Engineer: The target is an AbiV family abortive infection protein from Pseudomonadota.

Target sequence: MHTLSVQQLYALRLAIFDNAAALHHESELLLRNEMYSRAYLLAHFCIEELGKIPILIGVISRLEKNEAVDWKDIKKRFTSHVSKIGSQNGHFYAFGRTSEVVGDSGIPWLIAANRSVPESYNKKNLSTYVDVKDGAILRPSDAIDKNGATKLVSYASDCLNAHRRSEELTNPIVYEAHEGGRLWEHAD

Starting minibinder: DLEEIIKLLIKKLRKRVKKYAKENGLSDDEKKEISRILDDFADYLIFYFRHLEKNNGKFIKIFF

Analyst: Every structure and every statement about binding here comes from computation, not from experiment.

Engineer: What does L38I/F47Y do in the binder's second helix?

Analyst: It ranks about the same, so the starting design stays. Binder F47 lies against target Y10, I57, S61 and T170. Tyrosine keeps these, reaches I60, and hydrogen-bonds to target R13 and the T170 backbone, yet the pair brings no net gain. Position 38 has no steady target contact either way.

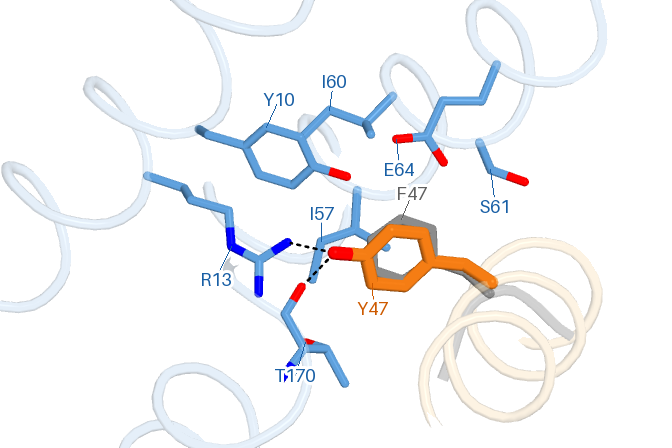
F47Y near target Y10, R13, I57 and T170, with the old side chain gray, the new one orange and target residues blue. Dashes in these pictures mark polar contacts in a single prediction; the text counts only contacts that most of the models share.

Engineer: And E33K/K61D, two charge reversals in that helix?

Analyst: The ranking is essentially unchanged, and neither is kept. Binder E33 rests against target N114, whereas lysine only grazes target V82. Position 61 makes no lasting contact with either charge.

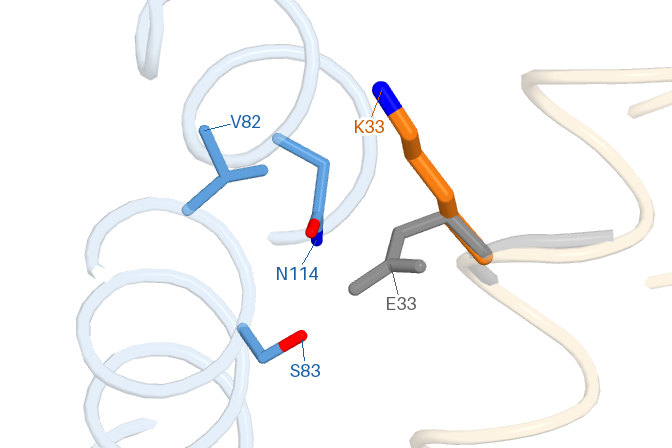
E33K with target V82, S83 and N114.

Engineer: What about I46Y/K61I?

Analyst: This ranks level with the start, which stays. Binder I46 only brushes target K65, and neither new side chain settles against the target. Binder Y44 loses its hydrogen bond to target H91, at no evident cost.

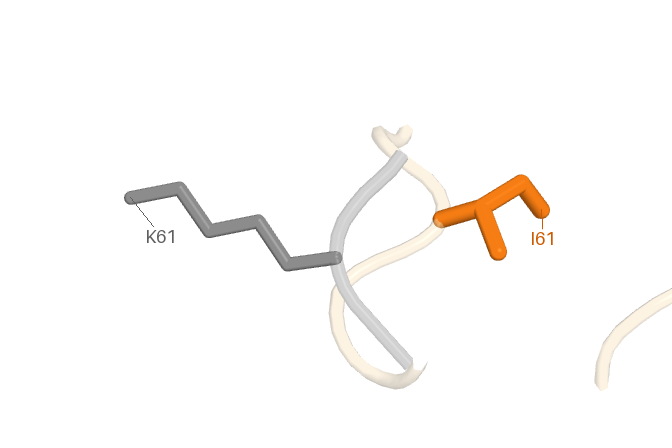
K61I, with the old binder laid onto the new pose and no target residue close enough to draw.

Engineer: How does I62M fare, near the binder's C-terminus?

Analyst: Predicted binding is about the same, so it is set aside. Methionine gives up the isoleucine's contact with target F95, suggesting that this contact matters little.

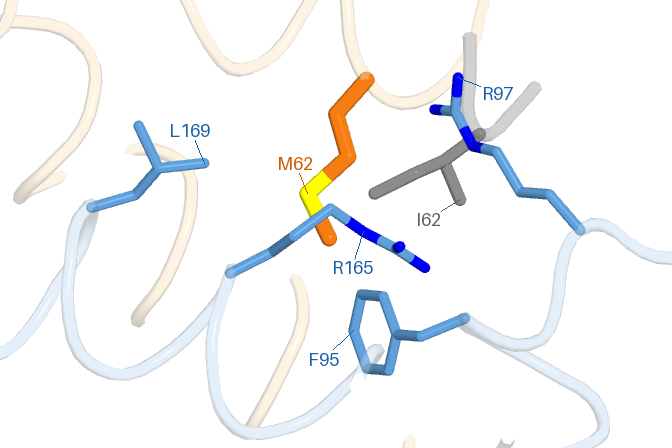
I62M near target F95 and L169, with the old binder laid onto the new pose.

Engineer: What happens with V17F/F47K/H51Y?

Analyst: The design ranks worse and is dropped. In the start, V17 in the binder's first helix touches target I107, F47 covers a largely nonpolar patch, and H51 hydrogen-bonds to target Y10. The variant has no reliable placement on the target, so its contacts can't be read. Crowding at 17 or 51, or a charge at 47, could each be responsible.

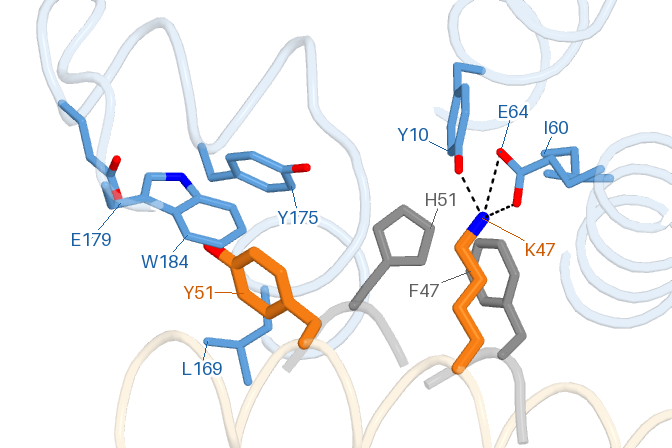
F47K and H51Y with target Y10, I60, E64 and L169.

Engineer: And E3R/I62L, at opposite ends of the binder?

Analyst: It ranks alongside the start, which remains the best design so far. Binder E3 only skims target K65, and arginine finds no steady partner. Leucine at 62, like methionine, loses target F95 without an apparent penalty.

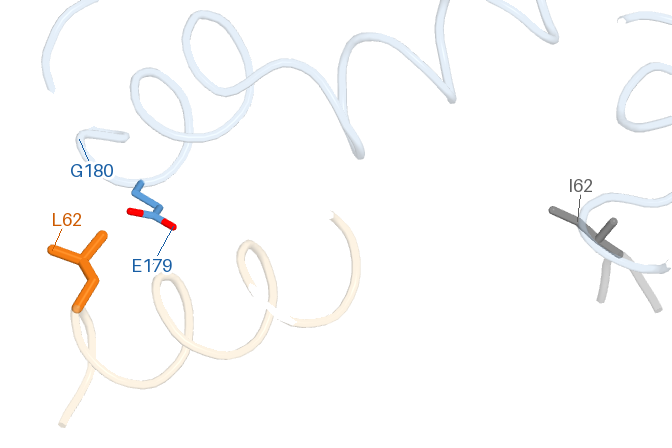
I62L near target E179 and G180, with the old binder laid onto the new pose.

Engineer: What does N24A/E33Q give?

Analyst: It is predicted to bind more tightly and becomes the best design so far. Position 24, at the end of the binder's first helix, hydrogen-bonds to target R115 through the backbone, so alanine keeps that link. Glutamine at 33 touches target N114 as glutamate did, minus the charge. Binder H51 gains some packing with target Y10, but the contacts don't clearly explain the improvement.

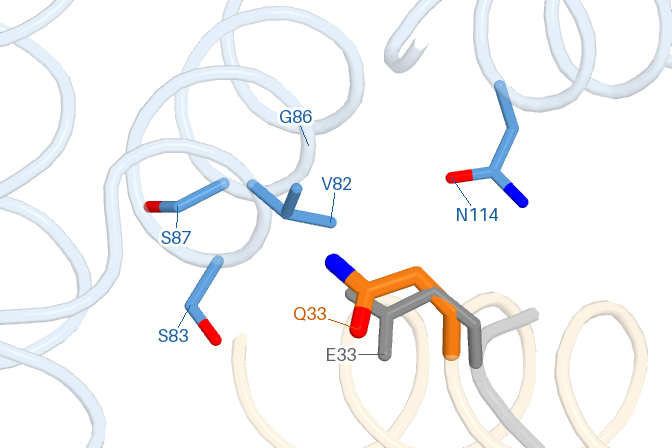
E33Q with target V82, S83 and N114.

Engineer: On that background, what does D40E do, midway along the second helix?

Analyst: This ranks better and is carried forward. Aspartate already forms a salt bridge with target R77. Glutamate, one methylene longer, keeps the bridge, lies against the arginine and adds a hydrogen bond to target S87. The extra reach probably explains the gain, which comes even though binder R36 loses its salt bridge to target D73.

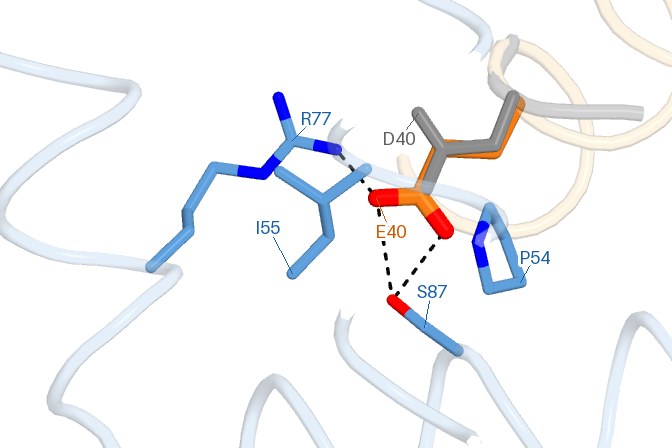
D40E with target R77 and S87.

Engineer: How about E30D/E40S?

Analyst: It ranks far worse, so both glutamates stay. Binder E30 has a salt bridge with target R115, which the shorter aspartate hardly reaches. Serine at 40 still hydrogen-bonds to target R77, but loses the charge pairing and the bond to S87. Loosening the hold on both arginines is a likely cause, though the two effects can't be separated.

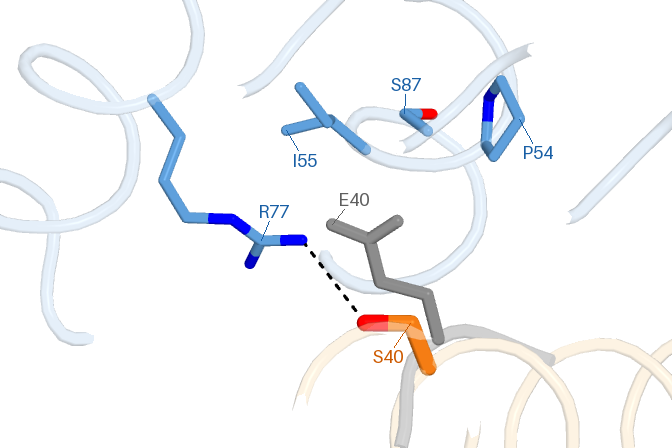
E40S with target R77 and S87.

Engineer: What comes of I34L/Y44I in the same helix?

Analyst: The ranking holds steady, and the pair is not adopted. Leucine at 34 trades target I111 and N114 for L110. Binder Y44 sits among target P54, I57, H91 and F95 and hydrogen-bonds to S166. Isoleucine keeps P54, I57 and F95, while binder Y48 picks up a bond to S166. Nonpolar bulk may therefore matter more at 44 than the hydroxyl.

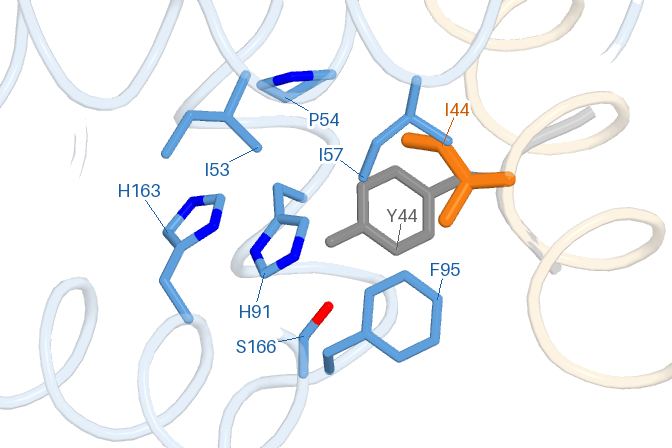
Y44I with target P54, I57, H91, F95 and S166.

Engineer: And F41D/Y44W?

Analyst: That design ranks far worse and is discarded. Binder F41 lies against target Y93 and A94, close to the site Y44 fills. No trustworthy pose emerges for the variant. Aspartate may be costly to bury there, or tryptophan may be too large, but neither is tested alone.

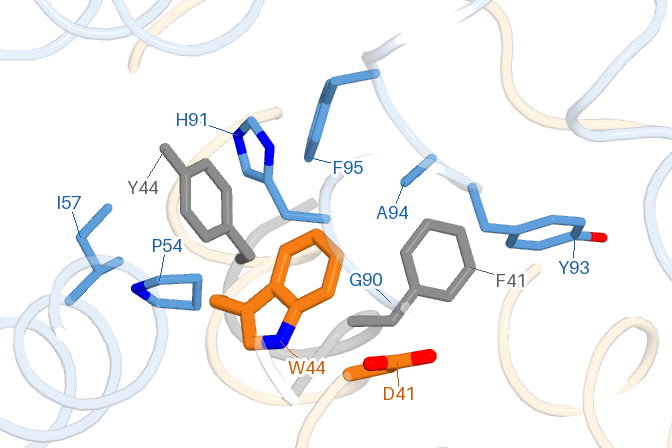
Y44W and F41D with target P54, I57, Y93, A94 and F95.

Engineer: What about F41L/F47Y?

Analyst: Tighter binding is predicted, making this the best design so far. Leucine at 41 stays nonpolar and keeps target Y93, though not A94. Tyrosine at 47 hydrogen-bonds to target Y10, R13 and the T170 backbone, so its hydroxyl seems suited to the polar edge of that patch. However, F47Y brought no gain alongside L38I, so F41L or the substitutions adopted since may contribute.

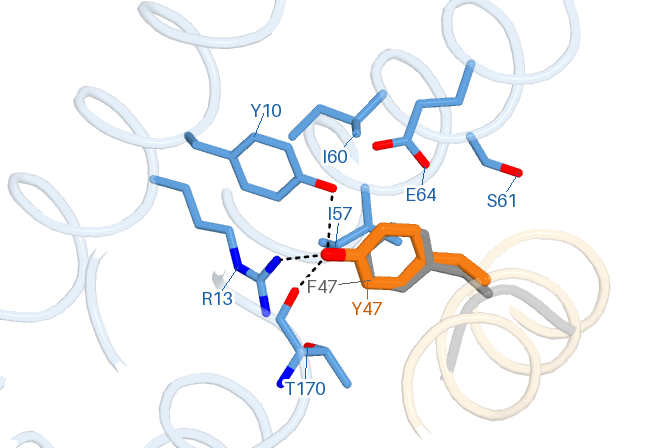
F47Y with target Y10, R13, I57, I60 and T170.

Engineer: How does Y20A/E30Q/F59L compare?

Analyst: It ranks better, and all three are kept. In the first helix, Y20 spans target I107, P108 and I111, while alanine touches only I111. Glutamine at 30 swaps the salt bridge with target R115 for a hydrogen bond to its backbone, and leucine at 59 lets go of target L169. Elsewhere, binder Q33 bonds to the backbone of target V82, and binder Y47 and H51 reach target E64 and P172, respectively, while losing their hydrogen bonds to Y10. The binder may seat itself better, but no single substitution can be credited.

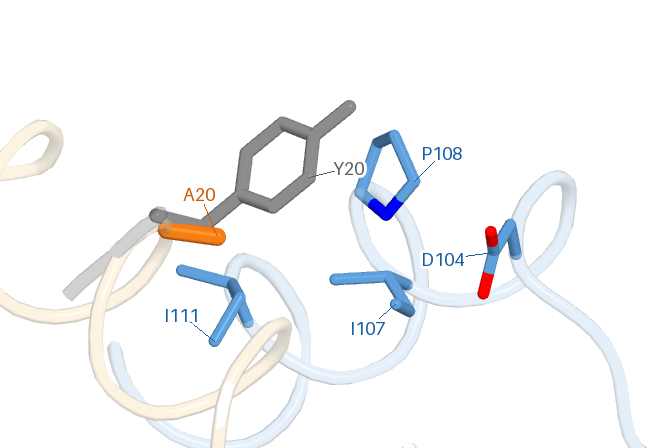
Y20A with target I107, P108 and I111.

Engineer: What does Q30H/I37S/L52F do along the second helix?

Analyst: It is predicted to bind far more weakly, so the previous design stands. Histidine at 30 touches target R115 but loses the backbone hydrogen bond. Binder I37 lies over target G86, where the absent side chain leaves room for a nonpolar group, and serine replaces that packing with a hydrogen bond to the glycine's backbone. Position 52 meets target L169 either way. The changes at 30 and 37 are plausible causes, though neither is isolated.

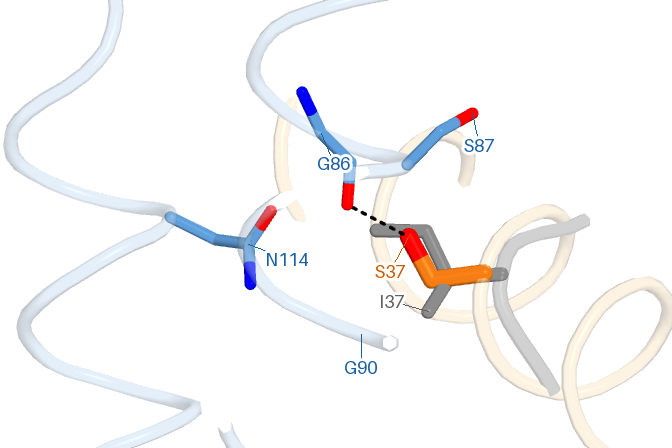
I37S with target G86, S87 and G90.

Engineer: And the neighbouring substitutions Y44A/L45F?

Analyst: They rank worse and are not kept. Alanine at 44 retains only target F95, losing P54, I57 and the hydrogen bonds to H91 and S166. Phenylalanine at 45 extends from target F95 to A94 and V102, apparently without making up for it. Since the design with isoleucine at 44 held level, lost bulk is a reasonable explanation.

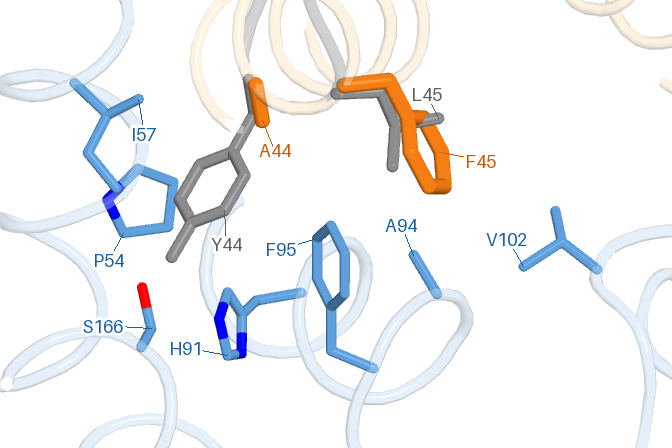
Y44A and L45F with target P54, I57, H91, F95 and V102.

Engineer: Which design is best overall?

Analyst: The one carrying Y20A/N24A/E30Q/E33Q/D40E/F41L/F47Y/F59L. It ranks far better than the start, and its interface is predicted with confidence.

Final sequence: DLEEIIKLLIKKLRKRVKKAAKEAGLSDDQKKQISRILDELADYLIYYFRHLEKNNGKLIKIFF

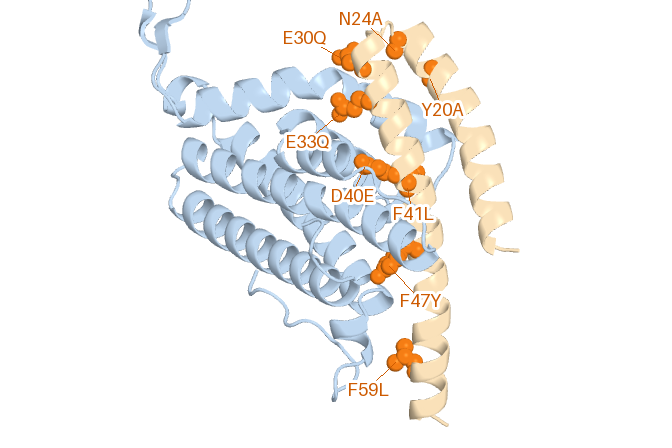
The whole final complex, with the target pale blue, the binder pale orange and side chains that differ from the start as orange spheres.

Engineer: What does this target want from a binder?

Analyst: The predictions favor a long helix with a nonpolar face and well-placed polar groups. Binder positions 37, 41, 44, 45 and 48 cover target G86, Y93, P54, I57 and F95, with isoleucine favored at 37, leucine at 41 and a sizeable side chain such as tyrosine or isoleucine at 44. Position 47 suits an aromatic ring, with tyrosine also able to bond to target R13 and T170. From the first helix, binder L13 and V17 cover target I107.

The clearest single preference is glutamate at 40, long enough to engage both target R77 and S87. Near target R115, glutamate or glutamine serves at 30. Alanine suffices at 20 and 24, and positions 61 and 62 appear to matter little.

The predictions argue against charges at 41 or 47, serine at 37 or 40, aspartate or histidine at 30, and alanine or tryptophan at 44. Each of these comes from a design with several substitutions, so they are cautions rather than isolated effects.